Interviewer: The binder, a 78-residue minibinder, covers a face of the target made from a helix, several strands and a loop. The target is a DUF4258 domain-containing protein from Armatimonas. The structures and binding changes we discuss are a computational model's predictions, not observations.
Target sequence: MVLQQCDVFSEMGFQKTVHFERRQVQRGIRDQVVILALKFGRRFYEKGGDRVFFLGRRQLPQGIAPQLADRAQGTAVVVSADGSLITTFRNPDFSKTLRHRQ
Starting binder sequence: SYEKIFRALRKLFRKAAKKYPKQGPKERKKTLKKLKRKMEKAIRKEARSEAEKNFGKQLADDYVELLREGTADEFLRQ

The predicted pose of the binder on its target:
């Protein structure tokens, strides 16, 4: 029997869905990357609804292994207002425009 | 902008998700086709870069799949 860290998301106020887990498997997005996005990611659409957490390289804390940083960069996590993890995907250009503004 | 794309697709998804569970197979197929077309249109209207197009396409595909899976009502309770 393999014990999982499935409770880490509920401790953060989130719940995985079957769809979310399928997208993780299909797209190779590990729980560790999802946790980084939820903790450090930039948020869009905070107004009482679904949210997107986007994890750009600038949002990663210092000390993260370079291989993990490369896998995490550009990850988007979509969360409903009640904390349900809806979907996740990688989009490396997600914040490019924002970064180049003065 | 990403925000406008997300907001537009979410609105379209929620509207379809309210009626989709009540529909028979024929109507469900039409609802998915209409939803896909409306989402593609919204992405074309709001996307200003290739990254924004890709974001919209991936999100739209995921929303459509949520309806097909029959799990969309988990996300309507907000």
């Amino acid at each position: 029997m393999v014990l999982q860290q499935c409770d880490v998301f509920s401790e953060m106020g989130f719940q995985k869905t079957v769809h979310f887990e399928r997208r993780q498997v299909q797209r190779g997005i590990r729980d560790q990357v999802v946790i980084l996005a939820l903790k450090f990611g930039r948020r869009f659409y905070e107004k009482g609804g679904d949210r997107v957490f986007f994890l750009g390289r600038r949002q990663l804390p210092q000390g993260i292994a370079p291989q993990l940083a490369d896998r995490a960069q550009g990850t988007a996590v979509v969360v409903s207002a009640d904390g349900s993890l809806i979907t996740t995907f990688r989009n490396p250009d997600f914040s490019k425009t924002l970064r180049h503004r003065q | 902008s990403y925000e406008k794309i997300f907001r537009a697709l979410r609105k379209l998804f929620r509207k379809a998700a309210k009626k989709y569970p009540k529909q028979g197979p024929k109507e469900r197929k039409k609802t998915l086709k209409k939803l896909k077309r409306k989402m593609e249109k919204a992405i074309r209207k709001e996307a200003r870069s290739e990254a924004e197009k890709n974001f919209g396409k991936q999100l739209a595909d995921d929303y459509v799949e949520l309806l097909r899976e029959g799990t969309a009502d988990e996300f309507l309770r907000q």
What does that surface offer?

Designer: Three kinds of chemistry. The target's helix presents His19, Arg22, Arg23 and Arg27, so it is strongly positive. Its strands mix aromatic and greasy residues, such as Phe44, Val52, Phe54 and Phe89, with acidic Glu46 and Asp50. Its loop, Asn91 to Phe94, offers polar groups and an aromatic ring. The binder's helix 1 faces the acidic strands, while helix 3 runs from the loop to the arginines.

Interviewer: The first step is A51Q + L59D, both on helix 3. If this variant were made, would it lose grip on the target?

Designer: In the starting design, Ala51 makes a backbone hydrogen bond to target Asn91 and rests against Asp93. Leu59 lightly touches target Val78 and Phe89. Yes, the predicted grip loosens, and by a lot. The model finds no reliable docked arrangement, so there are no new contacts to read. A likely reason is that Asp59 puts a charge beside greasy Val78 and Phe89, though the paired swap hides each one's share. The working design stays as it was.

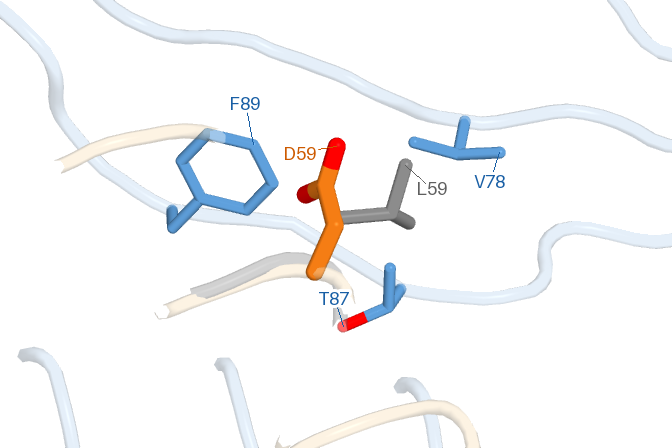
Close-up of L59D laid onto the earlier design's pose, with the old side chain gray, the new one orange and target Val78, Thr87 and Phe89 blue. Here and below, any dashes link polar atoms that lie close in one sampled model; the text follows the consensus of the predictions, so the two can differ.

Interviewer: Next, E3R + F6Y + R10K on helix 1, with E50P at the start of helix 3. Does this improve complementarity at the interface?

Designer: Glu3 packs on target Phe44. Phe6 lies against Tyr45, Asp50, Arg51 and Val52, and Arg10 forms a salt bridge with Asp50. Glu50 has no steady contact. Yes, predicted binding improves, so all four swaps are carried forward. Tyr6 now meets target Glu46, Asp50, Val52 and Val78, and hydrogen-bonds to Asp50. Arg3 still packs on Phe44, Lys10 keeps its salt bridge, and Pro50 touches nothing steadily. Unchanged Arg7 gains a salt bridge with Glu46. Tyr6 probably suits this mixed patch because it pairs an aromatic ring with a polar hydroxyl, but the gain belongs to the set.

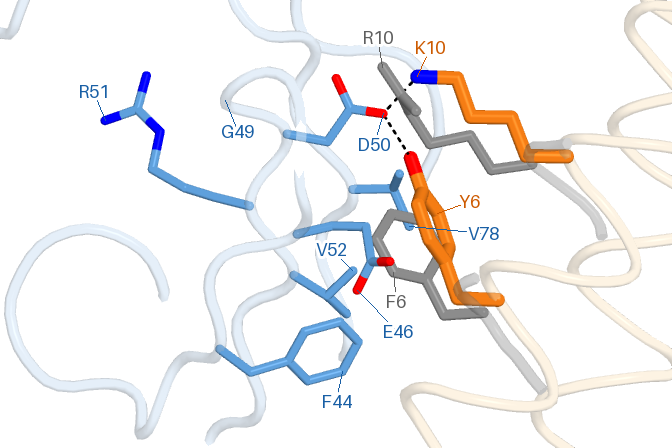
Close-up of F6Y and R10K with target Phe44, Glu46, Gly49, Asp50, Arg51, Val52 and Val78.

Interviewer: Now A51Y + D62S, both on helix 3. Does this do anything to binding at all?

Designer: Ala51 sits lightly among target Asn91, Asp93, Phe94 and Thr97. Asp62 forms salt bridges with Arg23 and Arg27 and hydrogen-bonds to Thr87. Yes, the swaps are predicted to weaken binding greatly, and the working design stands. Tyr51 gains hydrogen bonds to target Asp93 and Ser95, but Ser62 keeps only light contact with Arg27, Thr87 and Phe89. Losing a negative charge opposite two arginines is the likelier cause, though the pair leaves that unproven.

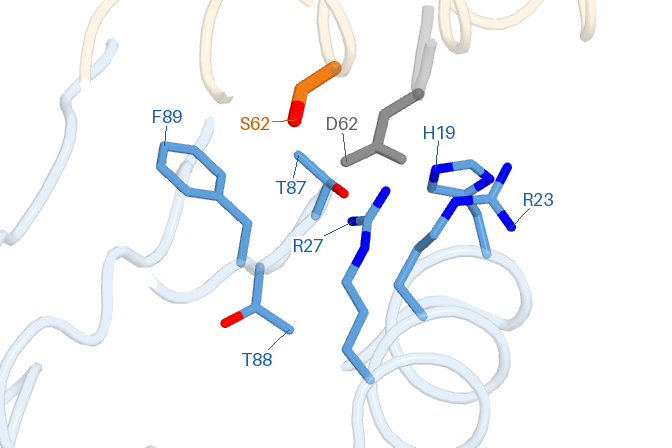
Close-up of D62S with target His19, Arg23, Arg27, Thr87, Thr88 and Phe89.

Interviewer: E65D + E69D shortens two acids near the end of helix 3. Relative to the working design, is it expected to raise or reduce the predicted binding?

Designer: Glu65 packs on target Arg23. Glu69 hydrogen-bonds to His19 and forms a salt bridge with Arg22. Reduce it, most likely; the predicted drop is plain, so neither swap is kept. Asp65 actually adds a salt bridge with Arg23, and Asp69 holds on to Arg22, but the hydrogen bond to His19 disappears. The shorter side chain at 69 may simply reach less well.

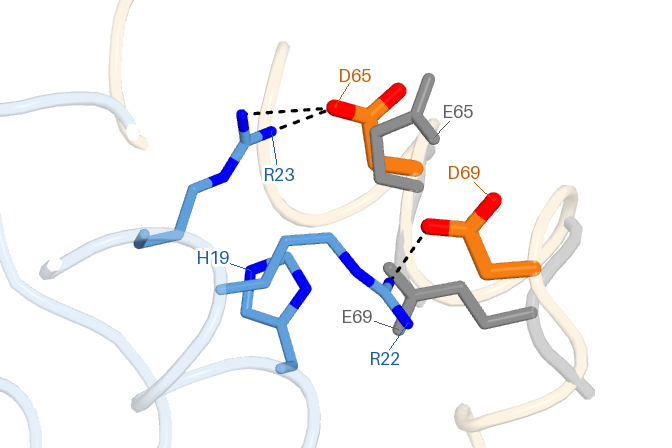
Close-up of E69D and E65D with target His19, Arg22 and Arg23.

Interviewer: Then Y6R + D62Y, one swap on helix 1 and one on helix 3. Would that be considered an affinity-maturing change?

Designer: Tyr6 packs among target Glu46, Asp50, Val52 and Val78, with a hydrogen bond to Asp50. Asp62 bridges Arg23 and Arg27 and bonds to Thr87. No, it is predicted to erode affinity severely, and both swaps are dropped. The model cannot place this variant dependably, so its contacts stay unknown. Arg6 would at least face acidic neighbors. Tyr62, by contrast, brings no charge to answer the two arginines, which makes it the more plausible problem.

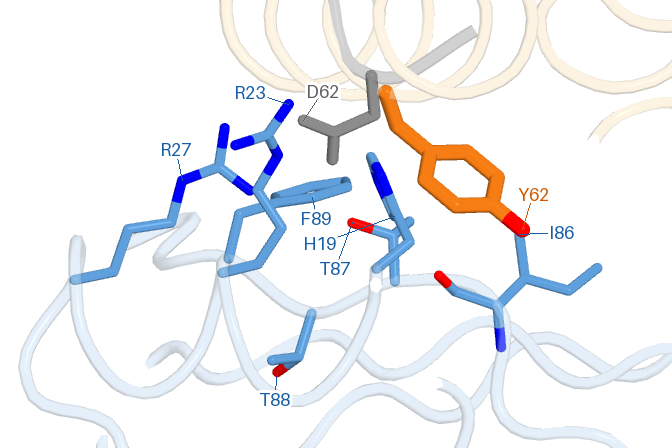
Close-up of D62Y laid onto the earlier design's pose, with target His19, Arg23, Arg27, Ile86, Thr87, Thr88 and Phe89.

Interviewer: A larger set: Y2M + R3Y on helix 1 and N54Y + F55W on helix 3. What consequence does it have for binding?

Designer: Tyr2 packs on target Phe44, Phe54, Thr97 and Leu98 and hydrogen-bonds to Asn91, while Arg3 rests on Phe44. Asn54 bonds to Asn91 and to the backbone of Arg90. Phe55 packs on Val52, Phe54 and Phe89. Binding becomes much weaker in the prediction, and the working design is unchanged. No trustworthy docked structure emerges. Tyr54 is far bulkier than the asparagine it replaces, which may disturb that close polar contact, but four simultaneous swaps cannot be untangled.

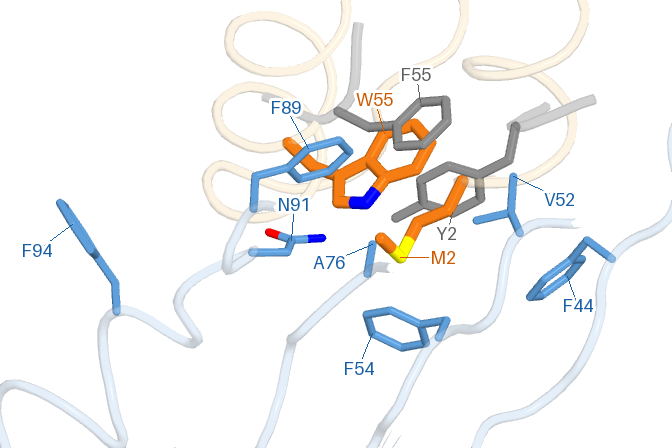
Close-up of Y2M and F55W with target Phe44, Val52, Phe54, Ala76, Phe89, Asn91 and Phe94.

Interviewer: Next is E65R on helix 3 with E74P on helix 4. If this variant were made, would it lose grip?

Designer: Glu65 packs on target Arg23, and Glu74 has no steady partner. No, its grip is predicted to tighten, and both swaps join the working design. Arg65 still packs on Arg23, although it now sits near Arg23 and Arg27 with the same charge. Pro74 reaches target Ile86, and unchanged Ala51 packs on Phe94. Asp62 loses its salt bridge with Arg23. The like charges should count against the change, so the contacts explain the gain only in part; greasy contact between Pro74 and Ile86 may help.

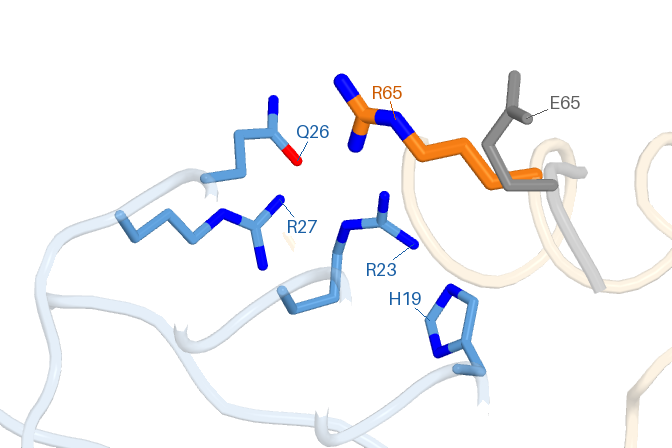
Close-up of E65R with target His19, Arg23, Gln26 and Arg27.

Interviewer: N54S + E69N trims one polar residue and neutralizes an acid, both on helix 3. Does it improve complementarity?

Designer: Asn54 hydrogen-bonds to target Asn91 and the backbone of Arg90. Glu69 now forms salt bridges with both Arg22 and Arg23. No, predicted binding worsens sharply, and the swaps are set aside. Ser54 keeps the Asn91 bond and packs on Pro92, but loses the one to Arg90. Asn69 only grazes Arg22. New salt bridges from the binder's Arg3, Asp61 and Asp62 evidently don't compensate. Neutral Asn69 cannot pair with the arginines as glutamate does, a probable contributor.

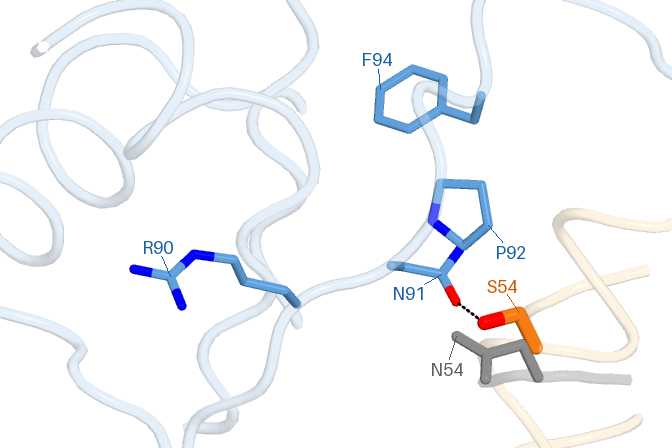
Close-up of N54S with target Arg90, Asn91, Pro92 and Phe94.

Interviewer: Now Y2M + R3H on helix 1 with N54R + L66E on helix 3. Does it do anything to binding?

Designer: Tyr2 packs on target Phe44 and Phe54, and Arg3 on Phe44. Asn54 has its two hydrogen bonds, to Asn91 and the backbone of Arg90, and Leu66 packs on His19. Yes, it is predicted to weaken binding greatly; nothing is carried forward. The modelled complex is too uncertain to supply new contacts. Arg54 is longer and charged, so it may not fit where asparagine did, but any of the four could share the blame.

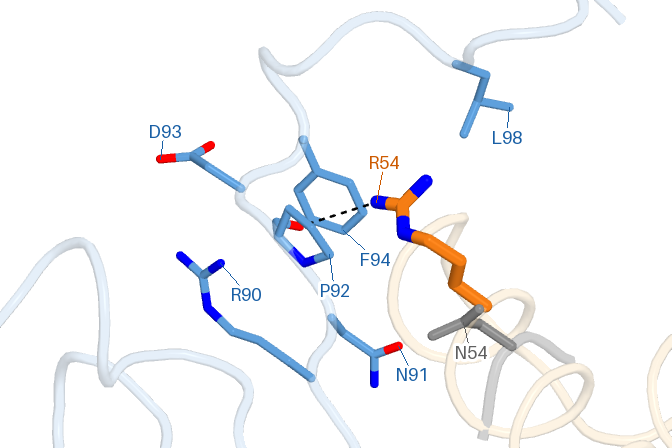
Close-up of N54R with target Arg90, Asn91, Pro92, Asp93, Phe94 and Leu98.

Interviewer: P50E + N54E + E69R on helix 3, plus R77E on helix 4. Would binding be expected to rise or fall?

Designer: Pro50 packs on target Phe94, and Asn54 bonds to Asn91 and the Arg90 backbone. Glu69 bridges Arg22 and Arg23, and Arg77 bridges Asp82. Fall, most likely, and steeply, so the working design remains. The prediction offers no dependable interface to inspect. Two swaps would set like charge against like: Arg69 facing arginines and Glu77 facing an aspartate. That repulsion is a reasonable suspect, without clearing the other two.

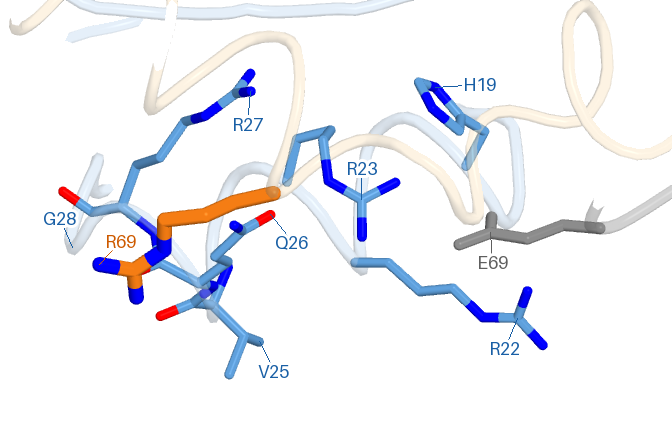
Close-up of E69R laid onto the earlier design's pose, with target His19, Arg22, Arg23, Val25, Gln26, Arg27 and Gly28.

Interviewer: What about R7Y on helix 1 with P50I + Q58V + L59V on helix 3? Is that an affinity-maturing change?

Designer: Arg7 forms a salt bridge with target Glu46. Pro50 packs on Phe94, Gln58 packs on Phe89 and hydrogen-bonds to the backbone of Arg90, and Leu59 packs on Phe89. No, affinity is predicted to erode heavily, and all four are rejected. Once more the docking is unresolved. Tyr7 and Val58 lack the charge and the polar group behind the old salt bridge and hydrogen bond, which may explain part of the loss.

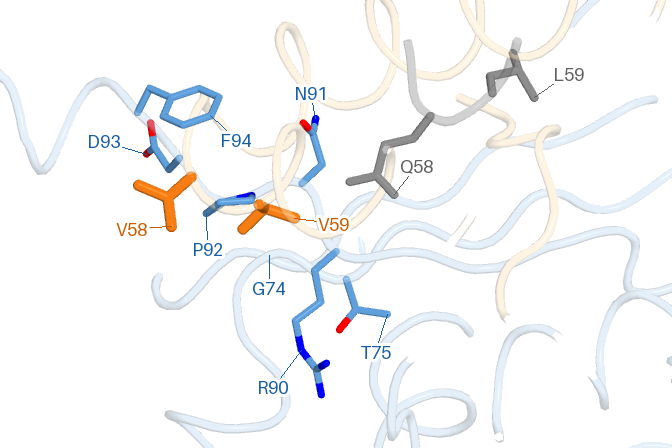
Close-up of L59V and Q58V laid onto the earlier design's pose, with target Gly74, Thr75, Arg90, Asn91, Pro92, Asp93 and Phe94.

Interviewer: N54S + R65D + L66M, all on helix 3. What does this do to binding?

Designer: Asn54 again holds target Asn91 and the Arg90 backbone, Arg65 packs on Arg23 despite the like charges nearby, and Leu66 packs on His19. Binding becomes plainly weaker in the prediction, and the working design holds. Ser54 keeps only the Asn91 bond, and Asp65 barely contacts His19 and Arg23. Met66 adds Ile86 to His19, and the binder's Thr71 gains Val18, while Ala51 loses Phe94. Serine's shorter side chain, with one hydrogen bond fewer, is a modest clue rather than a full account.

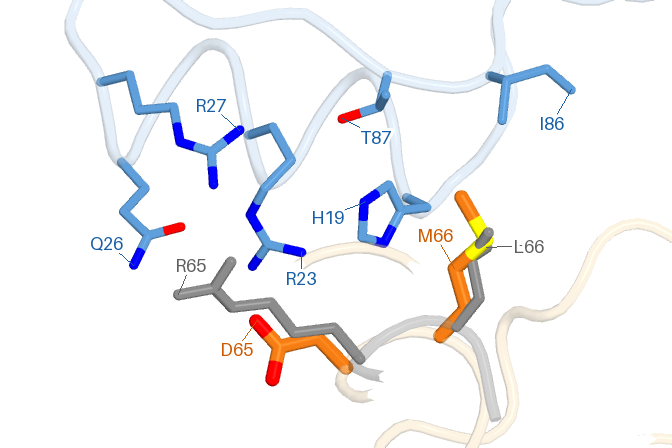
Close-up of R65D and L66M with target His19, Arg23, Gln26, Arg27, Ile86 and Thr87.

Interviewer: Q58L + E69W replaces two polar residues on helix 3. Would this variant lose its grip?

Designer: Gln58 packs on target Phe89 and bonds to the backbone of Arg90; Glu69 bridges Arg22 and Arg23. Yes, the predicted grip loosens badly, and neither swap survives. The model gives no settled interface. Trp69 is large and uncharged, a poor substitute for an acid between two arginines, though Leu58 also gives up a polar group.

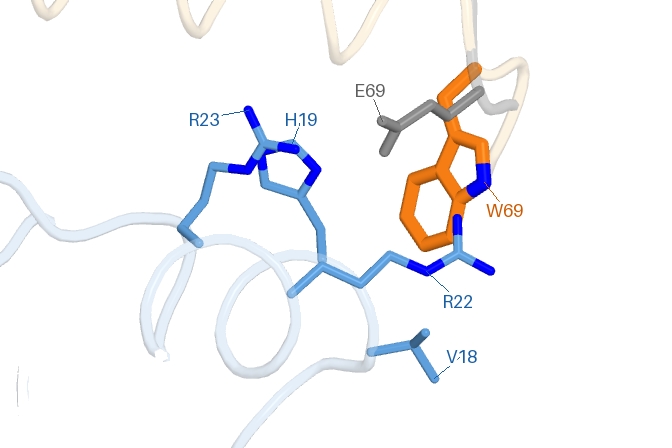
Close-up of E69W with target Val18, His19, Arg22 and Arg23.

Interviewer: Y2M on helix 1, L66N on helix 3 and R77Y on helix 4. Does complementarity improve?

Designer: Tyr2 packs on target Phe44 and Phe54, Leu66 on His19, and Arg77 forms a salt bridge with Asp82. No, binding is predicted to worsen by a large margin, so the working design stays put. Met2 and Asn66 keep their predecessors' contacts. Tyr77 has no steady contact, and Gln58 loses its bond to the Arg90 backbone. Uncharged Tyr77 cannot replace the salt bridge, but that seems too little to explain so large a drop.

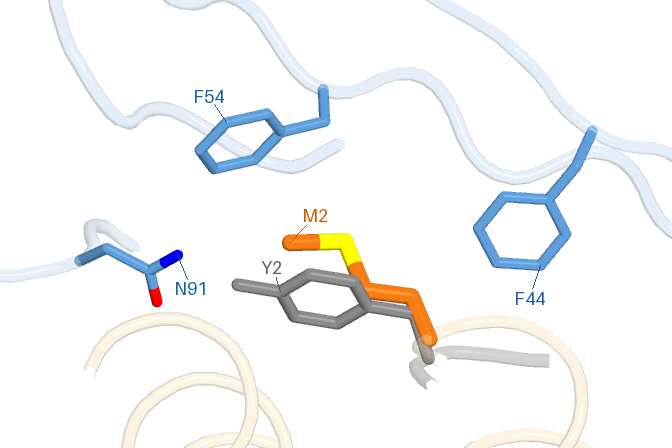
Close-up of Y2M with target Phe44, Phe54 and Asn91.

Interviewer: Y2Q on helix 1 with A51Q + L66M on helix 3. Does this do anything to binding?

Designer: Tyr2 packs on target Phe44 and Phe54. Ala51 makes a backbone hydrogen bond to Asn91 and packs on Phe94, and Leu66 packs on His19. Yes, it is predicted to strengthen binding, and all three swaps are carried forward. Gln2 keeps both phenylalanines. Gln51 hydrogen-bonds to the backbone of Asn91 and packs on Pro92 and Asp93, while Met66 touches His19 and Ile86. Arg3 gains a salt bridge with Glu46, though Gln58 loses its bond to the Arg90 backbone. Gln51's longer polar side chain probably suits the loop, but the credit is shared.

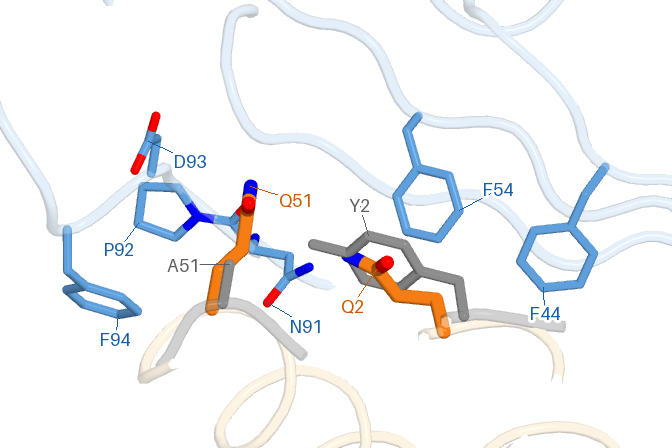
Close-up of A51Q and Y2Q with target Phe44, Phe54, Asn91, Pro92, Asp93 and Phe94.

Interviewer: And S49N in the loop before helix 3, N54S on that helix and F75L on helix 4. Is this expected to raise or reduce the predicted binding?

Designer: Ser49 has no steady contact. Asn54 bonds to target Asn91 and the Arg90 backbone and packs on Phe94; Phe75 packs on Ile86. Reduce it, most likely; the predicted loss is plain, so the swaps are refused. Asn49 still touches nothing steadily, Leu75 keeps Ile86, and Ser54 retains only Asn91. Gln58 regains the Arg90 backbone, but Gln51 loses its bond to the Asn91 backbone and Arg3 its bridge to Glu46. The smaller Ser54 may support the loop less well.

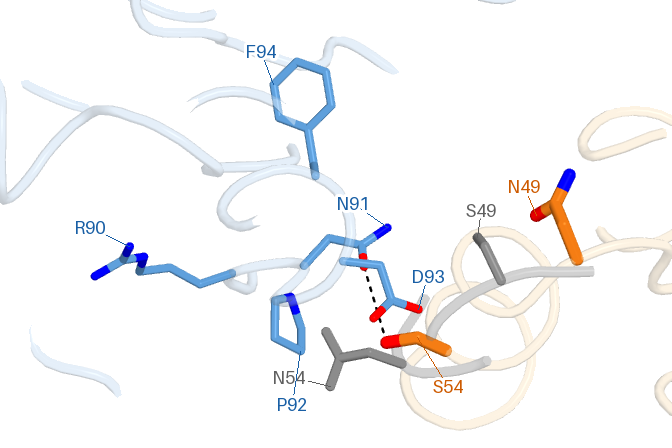
Close-up of N54S and S49N with target Arg90, Asn91, Pro92, Asp93 and Phe94.

Interviewer: Which design finishes ahead?

Designer: The one carrying Y2Q + A51Q + L66M on top of the two earlier improving sets. Its binding is predicted to be far stronger than the starting design's.
Final binder sequence: SQRKIYRALKKLFRKAAKKYPKQGPKERKKTLKKLKRKMEKAIRKEARSPQEKNFGKQLADDYVRMLREGTADPFLRQ

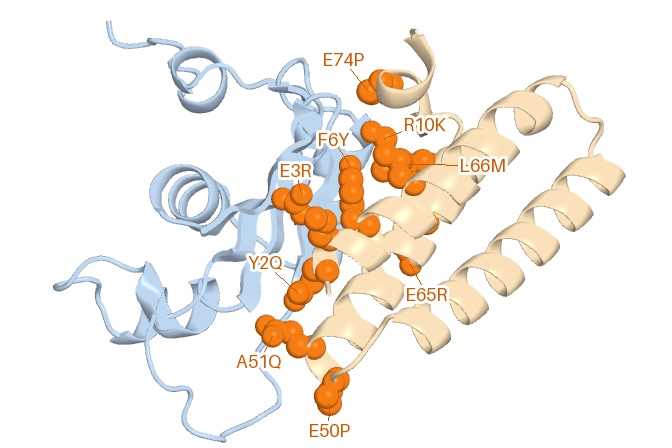
The whole final complex, with the target pale blue, the binder pale orange and the side chains that differ from the start shown as orange spheres.

Interviewer: So what does this target want from a binder?

Designer: The predictions favor matching each patch. Against the target's arginines, they favor acids at binder positions 62 and 69. Every replacement tried there comes with a predicted loss, including the shorter aspartate at 69, though always alongside other swaps. Position 65 is the exception: arginine arrives in an improving set, so charge alone doesn't settle that spot.

Facing the acidic strands, Tyr6, Arg7 and Lys10 look well suited, combining an aromatic ring with positive charge. At the loop, Asn54 seems the residue to protect: serine, tyrosine, arginine and glutamate all appear in losing sets. Gln51 appears in both a losing and an improving set, so its value depends on its company.

For the greasy surface, keep Phe55 and Leu59, and keep Gln58 for its polar reach. Met66 also has a mixed record, but glutamate and asparagine there appear only in sharp predicted losses. Gln2 fares better than methionine in the sets tried. Above all, avoid removing the acids at 62 and 69, trimming or enlarging Asn54, or putting a negative charge at 59. Because the swaps come in groups, these are leanings, not proofs.